The target is a GAF domain-containing protein.

Target sequence: MKISGKPEFESVKKDIDKLISTSKDRKAMMQKIAEYLHEEISYYDWVGFYLVEEEDVLSLGPYVGEPTVHTRISFGQGICGQAAAKKDTFVIQDVSKETNYLSCNAEVKSEIVLPVMKDGKILGELDIDSHSLAPFDDEDKKFLNWICNKLANSKIFLDGE

Starting minibinder sequence: NLADLIIDEQFQREAQRLAREARETGDPELKRALKAVMALFMEWEEELDRRERRRTGRGGNSPYARRLAARRARQ

Every structure and outcome here is a computed prediction, and none has been measured in an experiment.

What happens to binding with R23F/R71M? Predicted binding falls sharply, so the starting design remains the baseline. Binder R23, on helix 1, hydrogen-bonds to target S103, while binder R71, on helix 3, packs against and hydrogen-bonds to target Y63. Hydrophobic replacements would forfeit those bonds, a plausible cause, though the design cannot be placed reliably on the target.

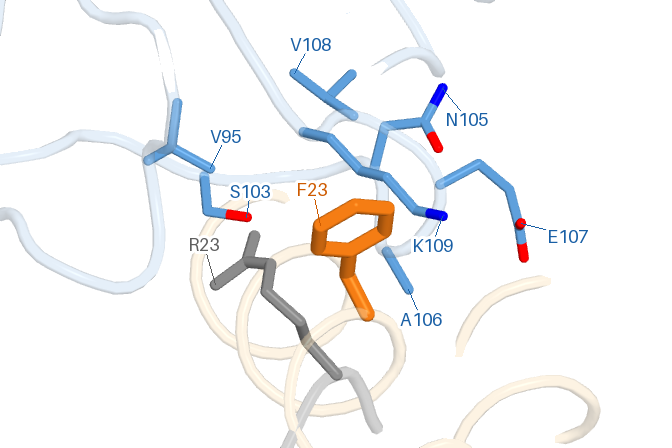
R23F is overlaid on the baseline pose near target S103, N105 and V108, with the old side chain gray, the new one orange and target residues blue. These views use one predicted model apiece and draw its polar contacts as dashes; some don't hold up in repeat predictions, and the text doesn't count them.

How does L34F/F41H rate as a modification? Very harmful, by prediction. On binder helix 2, L34 rests against target C104 and F41 against target V69. No dependable pose emerges, but phenylalanine may crowd the cysteine, and the more polar histidine may suit valine poorly.

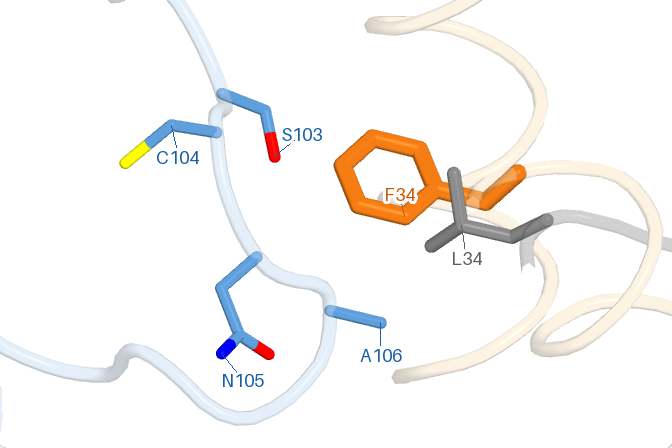
L34F is shown with target C104, N105 and A106.

Is A22L/R23H an upgrade? No, it is a steep predicted downgrade. Binder A22 only grazes target A106, and histidine may be too short to keep binder R23's bond to target S103. The binding arrangement is uncertain, so the extra bulk of leucine could equally be responsible.

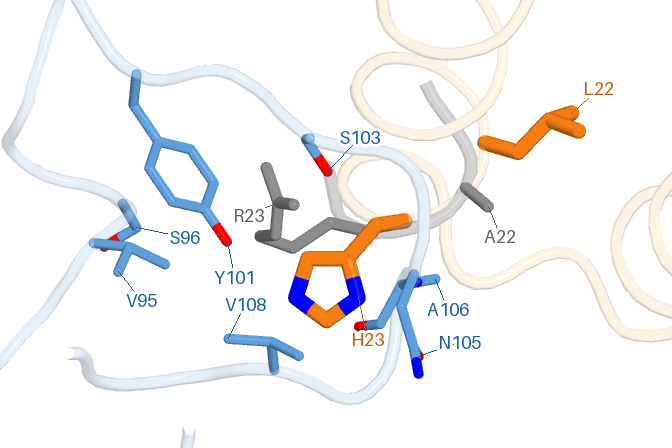
A22L/R23H is overlaid on the baseline pose near target S103 and A106.

Would L34Y/F41W count as affinity maturation? No, it severely erodes predicted affinity. The binder side chains facing target C104 and V69 both grow, and no convincing complex results. These hydrophobic contacts may have little room for larger rings.

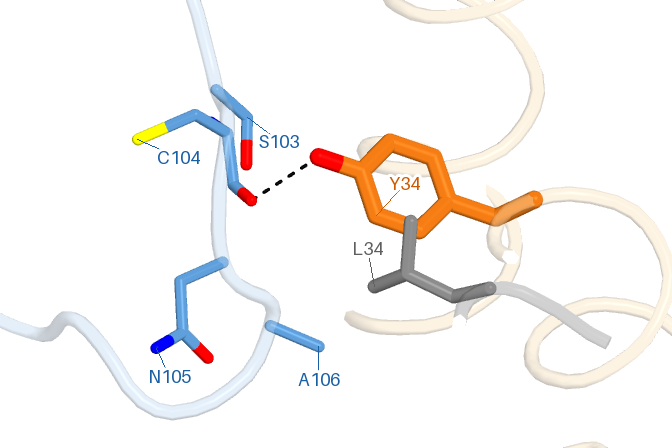
L34Y is shown with target C104, N105 and A106.

Q16N/R71K: keep or toss? Keep; predicted binding improves, and this design becomes the baseline. Binder N16 gives up glutamine's packing on target H70, keeps the backbone-to-backbone bond with target S103 and adds a hydrogen bond to that residue's backbone. The shorter amide may fit this loop better.

Binder K71 lets go of target Y63, but binder R67 now hydrogen-bonds to it. Binder M38 also reaches target C104, and binder R66 bonds to the backbone of target L60. Neither mutation can be credited alone.

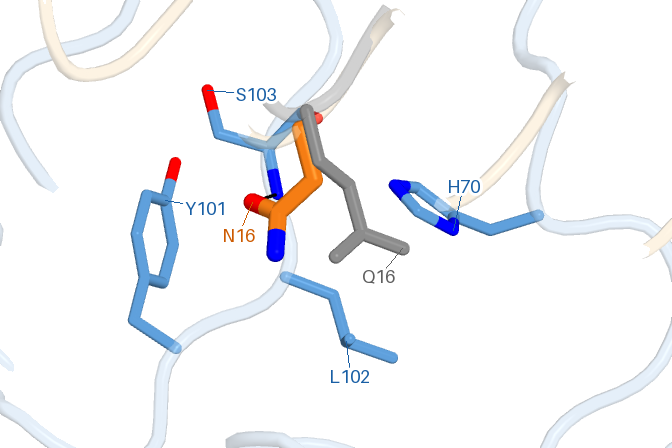
Q16N is shown with target H70, L102 and S103.

Would Q12Y/R67F tighten or loosen the grip on the target? It is expected to loosen it greatly. Binder Q12 bonds to the backbone of target V69 and packs against V69 and H70; binder R67 bonds to target Y63 and packs against Y63 and P67. Rigid rings probably cannot reproduce these flexible polar contacts, although there is no trustworthy pose to check.

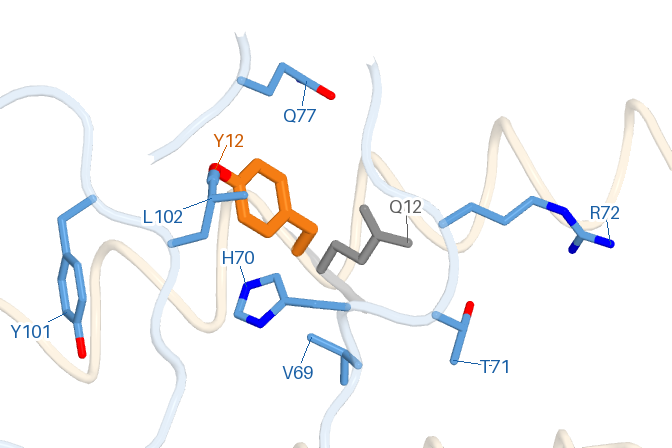
Q12Y is shown with target V69, H70 and R72.

What happens to binding with F11M/A15F? Modelled binding drops steeply. Binder F11 merely brushes target V69, whereas binder A15 nestles against target V69 and C104. The design finds no reliable placement, perhaps because a phenyl ring cannot fit where a methyl group sits.

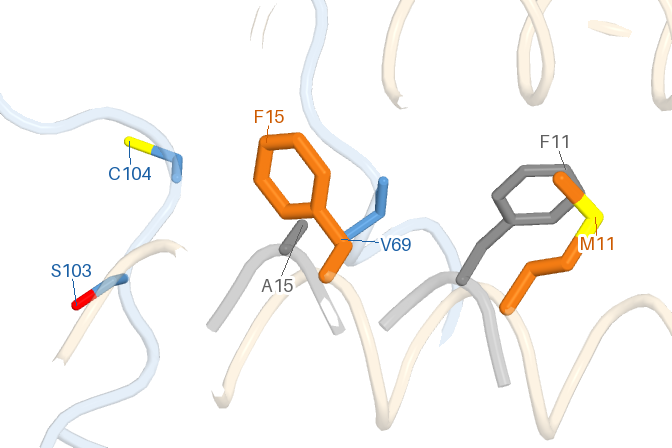
F11M/A15F is shown with target V69, S103 and C104.

How does F11Y/M38R rate? It is predicted to be very harmful. Binder F11 is peripheral, but binder M38 lies across target P67, T68, V69 and C104. Arginine would bring a charge into this largely nonpolar patch, a likely penalty, though the pose is unresolved.

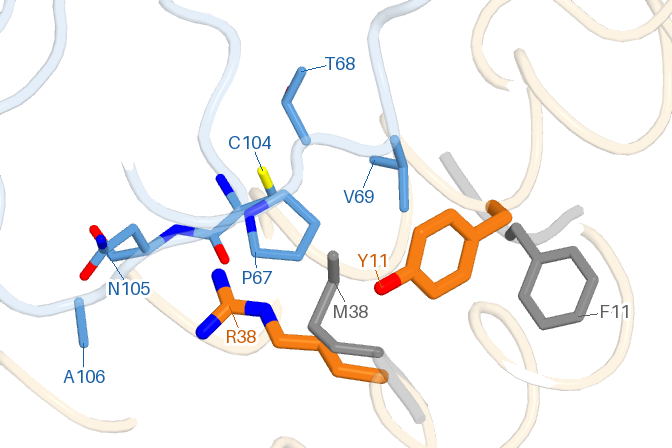
F11Y/M38R is overlaid on the baseline pose near target P67, V69 and C104.

Is D8E/R74A an upgrade? Yes, it is a predicted upgrade, and both mutations join the baseline. Neither old side chain holds a steady contact in the preceding baseline. Binder E8 now hydrogen-bonds to target T71, plausibly through its longer reach, while binder A74 settles against target helix residues Q31 and K32, where a small, uncharged group may fit better.

Elsewhere, binder F41 gains target T71, and binder R66 trades its backbone bond for a salt bridge with target E53. Binder R67 loses its bond to target Y63 but packs against target L60.

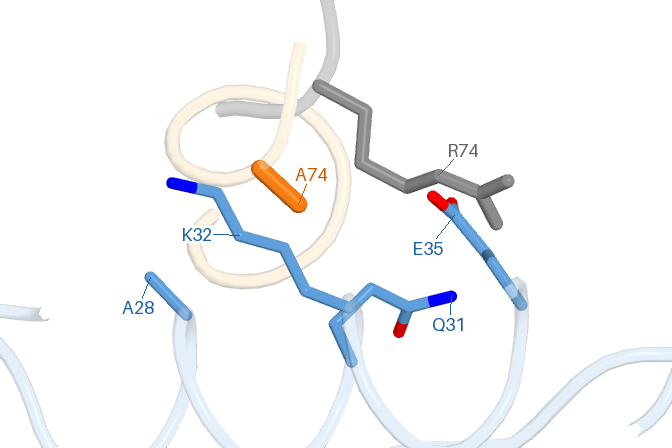
R74A is shown near target Q31 and K32, with the old binder overlaid on the new pose.

Would R20K/L68R mature affinity? No, computed affinity stays about flat, and the baseline stands. Binder K20 loses arginine's bond to the backbone of target Y101, and binder position 68 has no lasting contact either way. Packing shifts around binder helix 3, so the lost bond is either minor or offset.

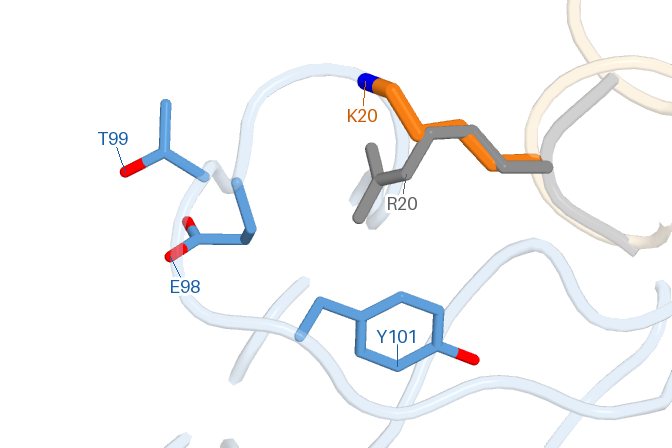
R20K is shown with target E98, T99 and Y101.

K31Y/L34W: keep or toss? Toss; predicted binding is far worse. Binder Y31 replaces a salt bridge to target E107 with packing on A106 and E107. Binder W34 packs against target C104 and N105 and bonds to the C104 backbone. However, binder A15 and A19 lose target C104, and binder N16 loses its backbone-to-backbone bond with target S103. The added bulk may pry helix 1 away from this loop.

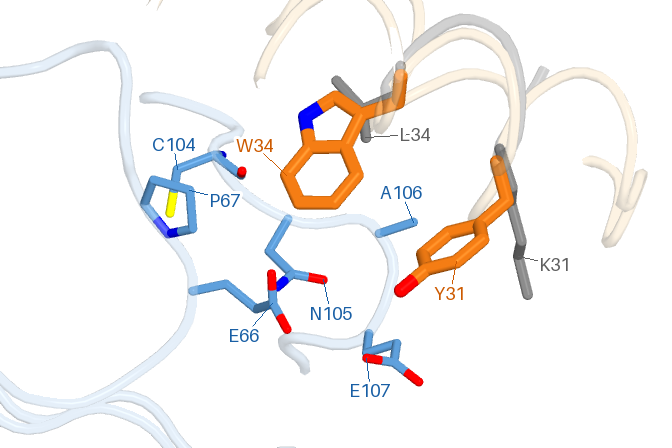
K31Y/L34W is shown with target C104, N105, A106 and E107.

Would A22Q/E45T tighten or loosen the grip? The modelled grip loosens greatly. Binder Q22 gains packing on target A106, while binder T45 loses glutamate's faint touch on target T71. Binder L34 and M38 both come off target C104, and the salt bridge to target E53 disappears. Those losses may matter, but the contacts at the mutated positions do not explain them.

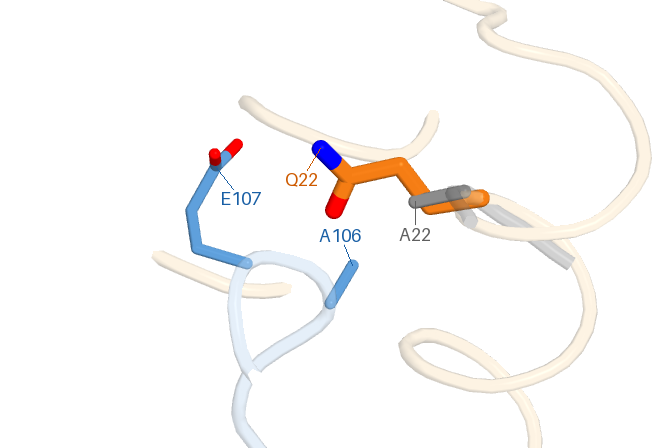
A22Q is shown with target A106 and E107.

What happens to binding with A15L/A70Y? It is predicted to decrease sharply. Binder L15 keeps target V69 but loses C104, and binder Y70 lies on target G61, P62 and Y63 instead of alanine's K27 and P62. Hydrogen bonds from binder E8, N16 and R20 are lost, suggesting that the larger side chains displace the binder.

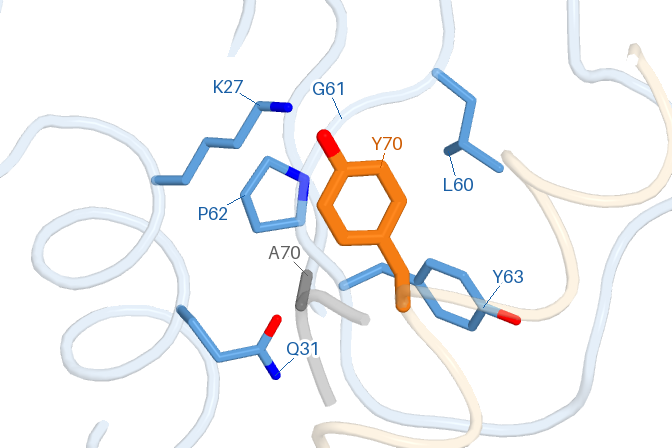
A70Y is shown near target K27, G61, P62 and Y63, with the old binder overlaid on the new pose.

How does M38I/L40S rate? Beneficial, by prediction, and both mutations enter the baseline. Binder I38 retains target P67 and C104 while giving up T68 and V69; binder position 40 makes no steady contact before or after. Binder A15 loses target C104, but binder L5 and E8 now pack against target R72, and binder Q12 bonds to its backbone. The compact, branched isoleucine may let helix 1 settle differently, though serine could contribute too.

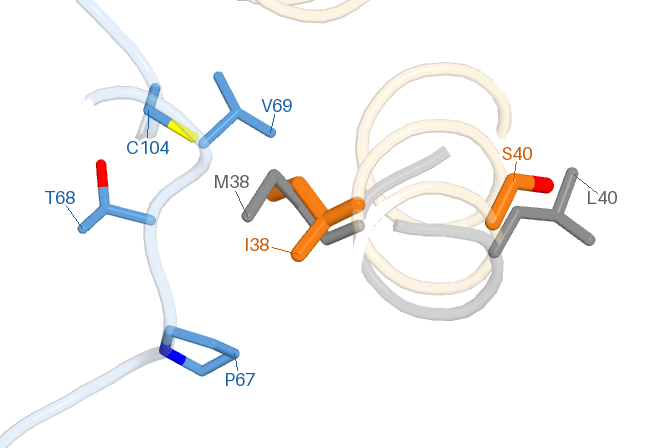
M38I/L40S is shown with target P67, T68, V69 and C104.

Is I38V/A70R an upgrade? No, it is a predicted downgrade. The smaller binder V38 touches target P67 and V69 but no longer C104. Binder R70 loses alanine's packing on target K27 and P62, and binder R66 loses its salt bridge to target E53. Either mutation could be responsible.

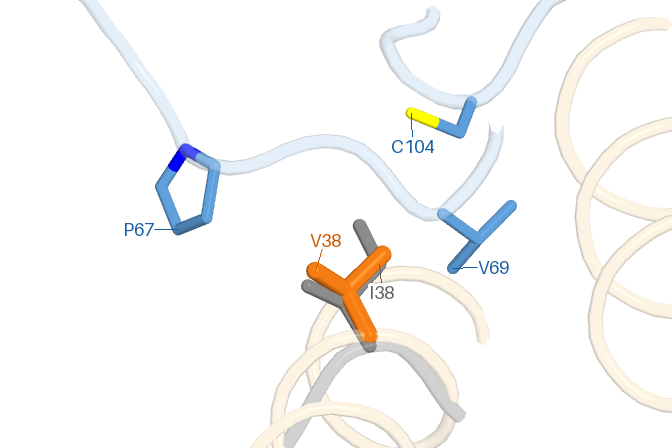
I38V is shown with target P67, V69 and C104.

Would A70R/K71R count as affinity maturation? No, it erodes expected affinity. Binder R70 reaches target G61 and the L60 backbone, but sits near the like charge of target K27. Binder R71 loses lysine's bond to the backbone of target Y63, which is present in this baseline. Both designs carrying R70 fare worse, hinting that alanine suits the site better, though neither isolates it.

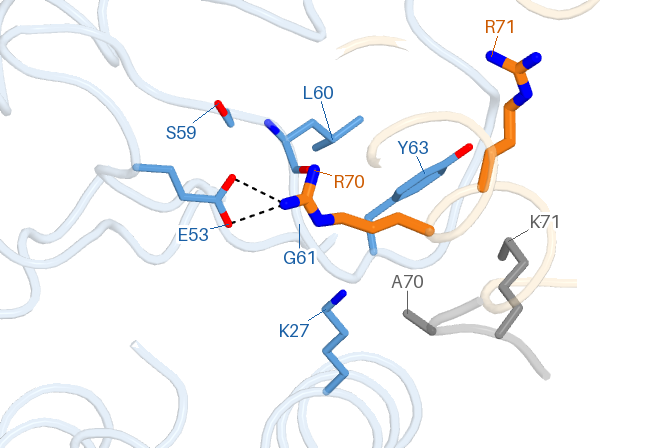
A70R/K71R is shown near target K27, L60 and Y63, with the old binder overlaid on the new pose.

Q12R/N16M: keep or toss? Toss; computed binding worsens greatly. The binder amides Q12 and N16 bond to the target backbone, the former at V69 and R72, the latter at S103. Arginine may be too long, and methionine lacks an amide, but without a credible pose this remains inference.

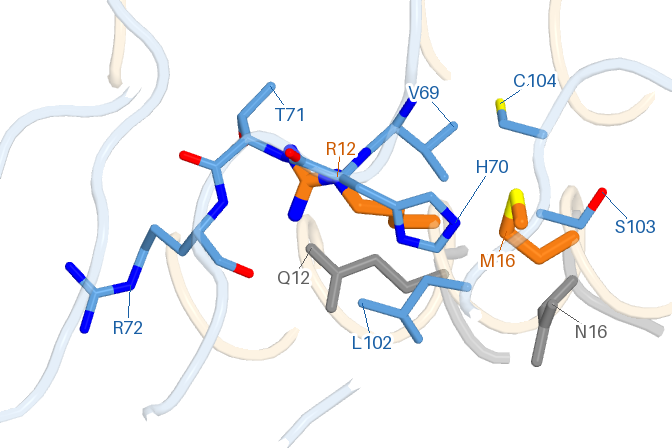
Q12R/N16M is overlaid on the baseline pose near target V69, R72 and S103.

Would R20K/E47Y tighten or loosen the grip? Neither, by prediction, so the baseline is unchanged. Binder K20 again drops the bond to target Y101, binder R23 loses its bond to the backbone of target V108, and binder position 47 forms no stable contact. Both K20 designs hold level, suggesting that the Y101 bond is dispensable.

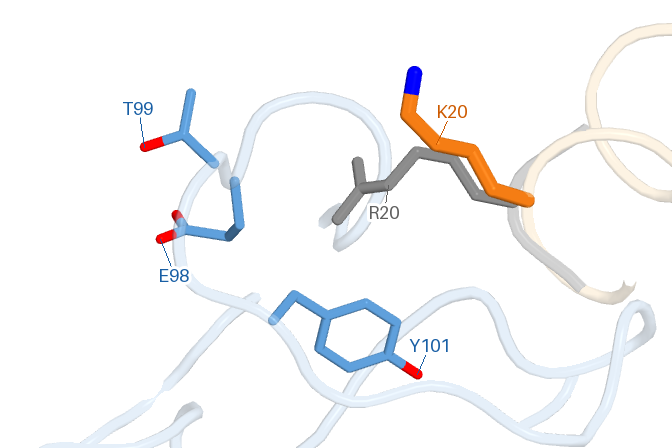
R20K is shown with target E98, T99 and Y101.

What happens to binding with A19F/A73R? Predicted binding falls steeply. Binder F19 spreads over target Y101, S103, N105 and A106 but loses alanine's contact with C104. Binder R73 exchanges packing on target A28 for a salt bridge with target D25. Meanwhile, binder N16 loses its bonds to target S103 and bonds to target H70 instead, so the ring may be wedging helix and loop apart.

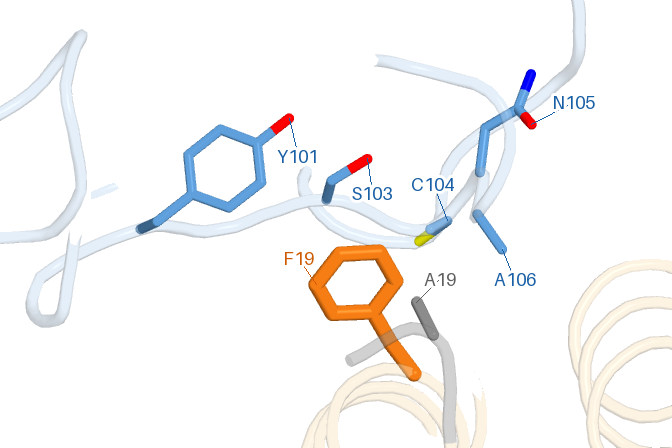
A19F is shown with target Y101, S103, C104 and A106.

The best design overall carries D8E/Q16N/M38I/L40S/R71K/R74A and is predicted to bind far better than the start.

Its sequence is: NLADLIIEEQFQREANRLAREARETGDPELKRALKAVIASFMEWEEELDRRERRRTGRGGNSPYARRLAAKRAAQ

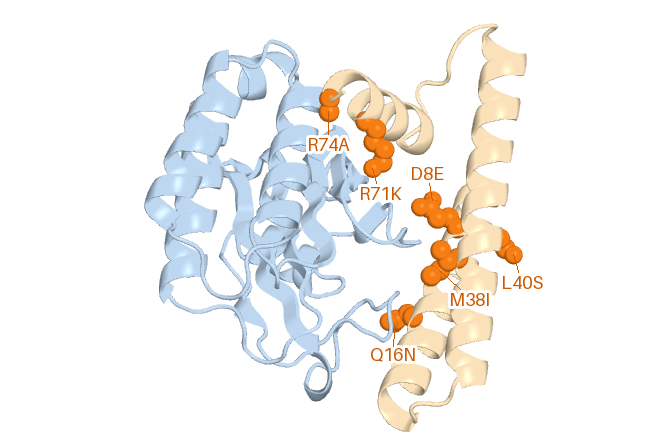
The whole final complex shows the target in pale blue and the binder in pale orange, with side chains that differ from the start as orange spheres.

For this target, the predictions favor a binder that lies close against the loops spanning P67 to T71 and Y101 to V108. On binder helix 1, that means hydrogen-bonding side chains of suitable length: E8 for target T71, Q12 for the backbone of target V69 and R72, and N16 and R23 for target S103. Between them, binder A15 and A19 are best kept small. On helix 2, hydrophobic L34, I38, F41 and M42 cover target P67, V69 and C104, while binder K31 pairs with target E107.

On helix 3, the favored arrangement pairs binder R66 with target E53, sets binder R67 and K71 against target Y63, and places alanines at 70, 73 and 74 against the target helix running through K27 to K32. Binder positions 20, 47 and 68 appear tolerant.

Because the mutations come in pairs, these single-position preferences are inferences. The predictions argue against bulky residues at binder positions 15, 19, 22 and 70, aromatics at 34, a positive charge at 38, and replacing the hydrogen-bonding groups at 12, 16 and 23. New contacts from a large side chain are not expected to pay off if they loosen the binder's hold on target S103 and C104.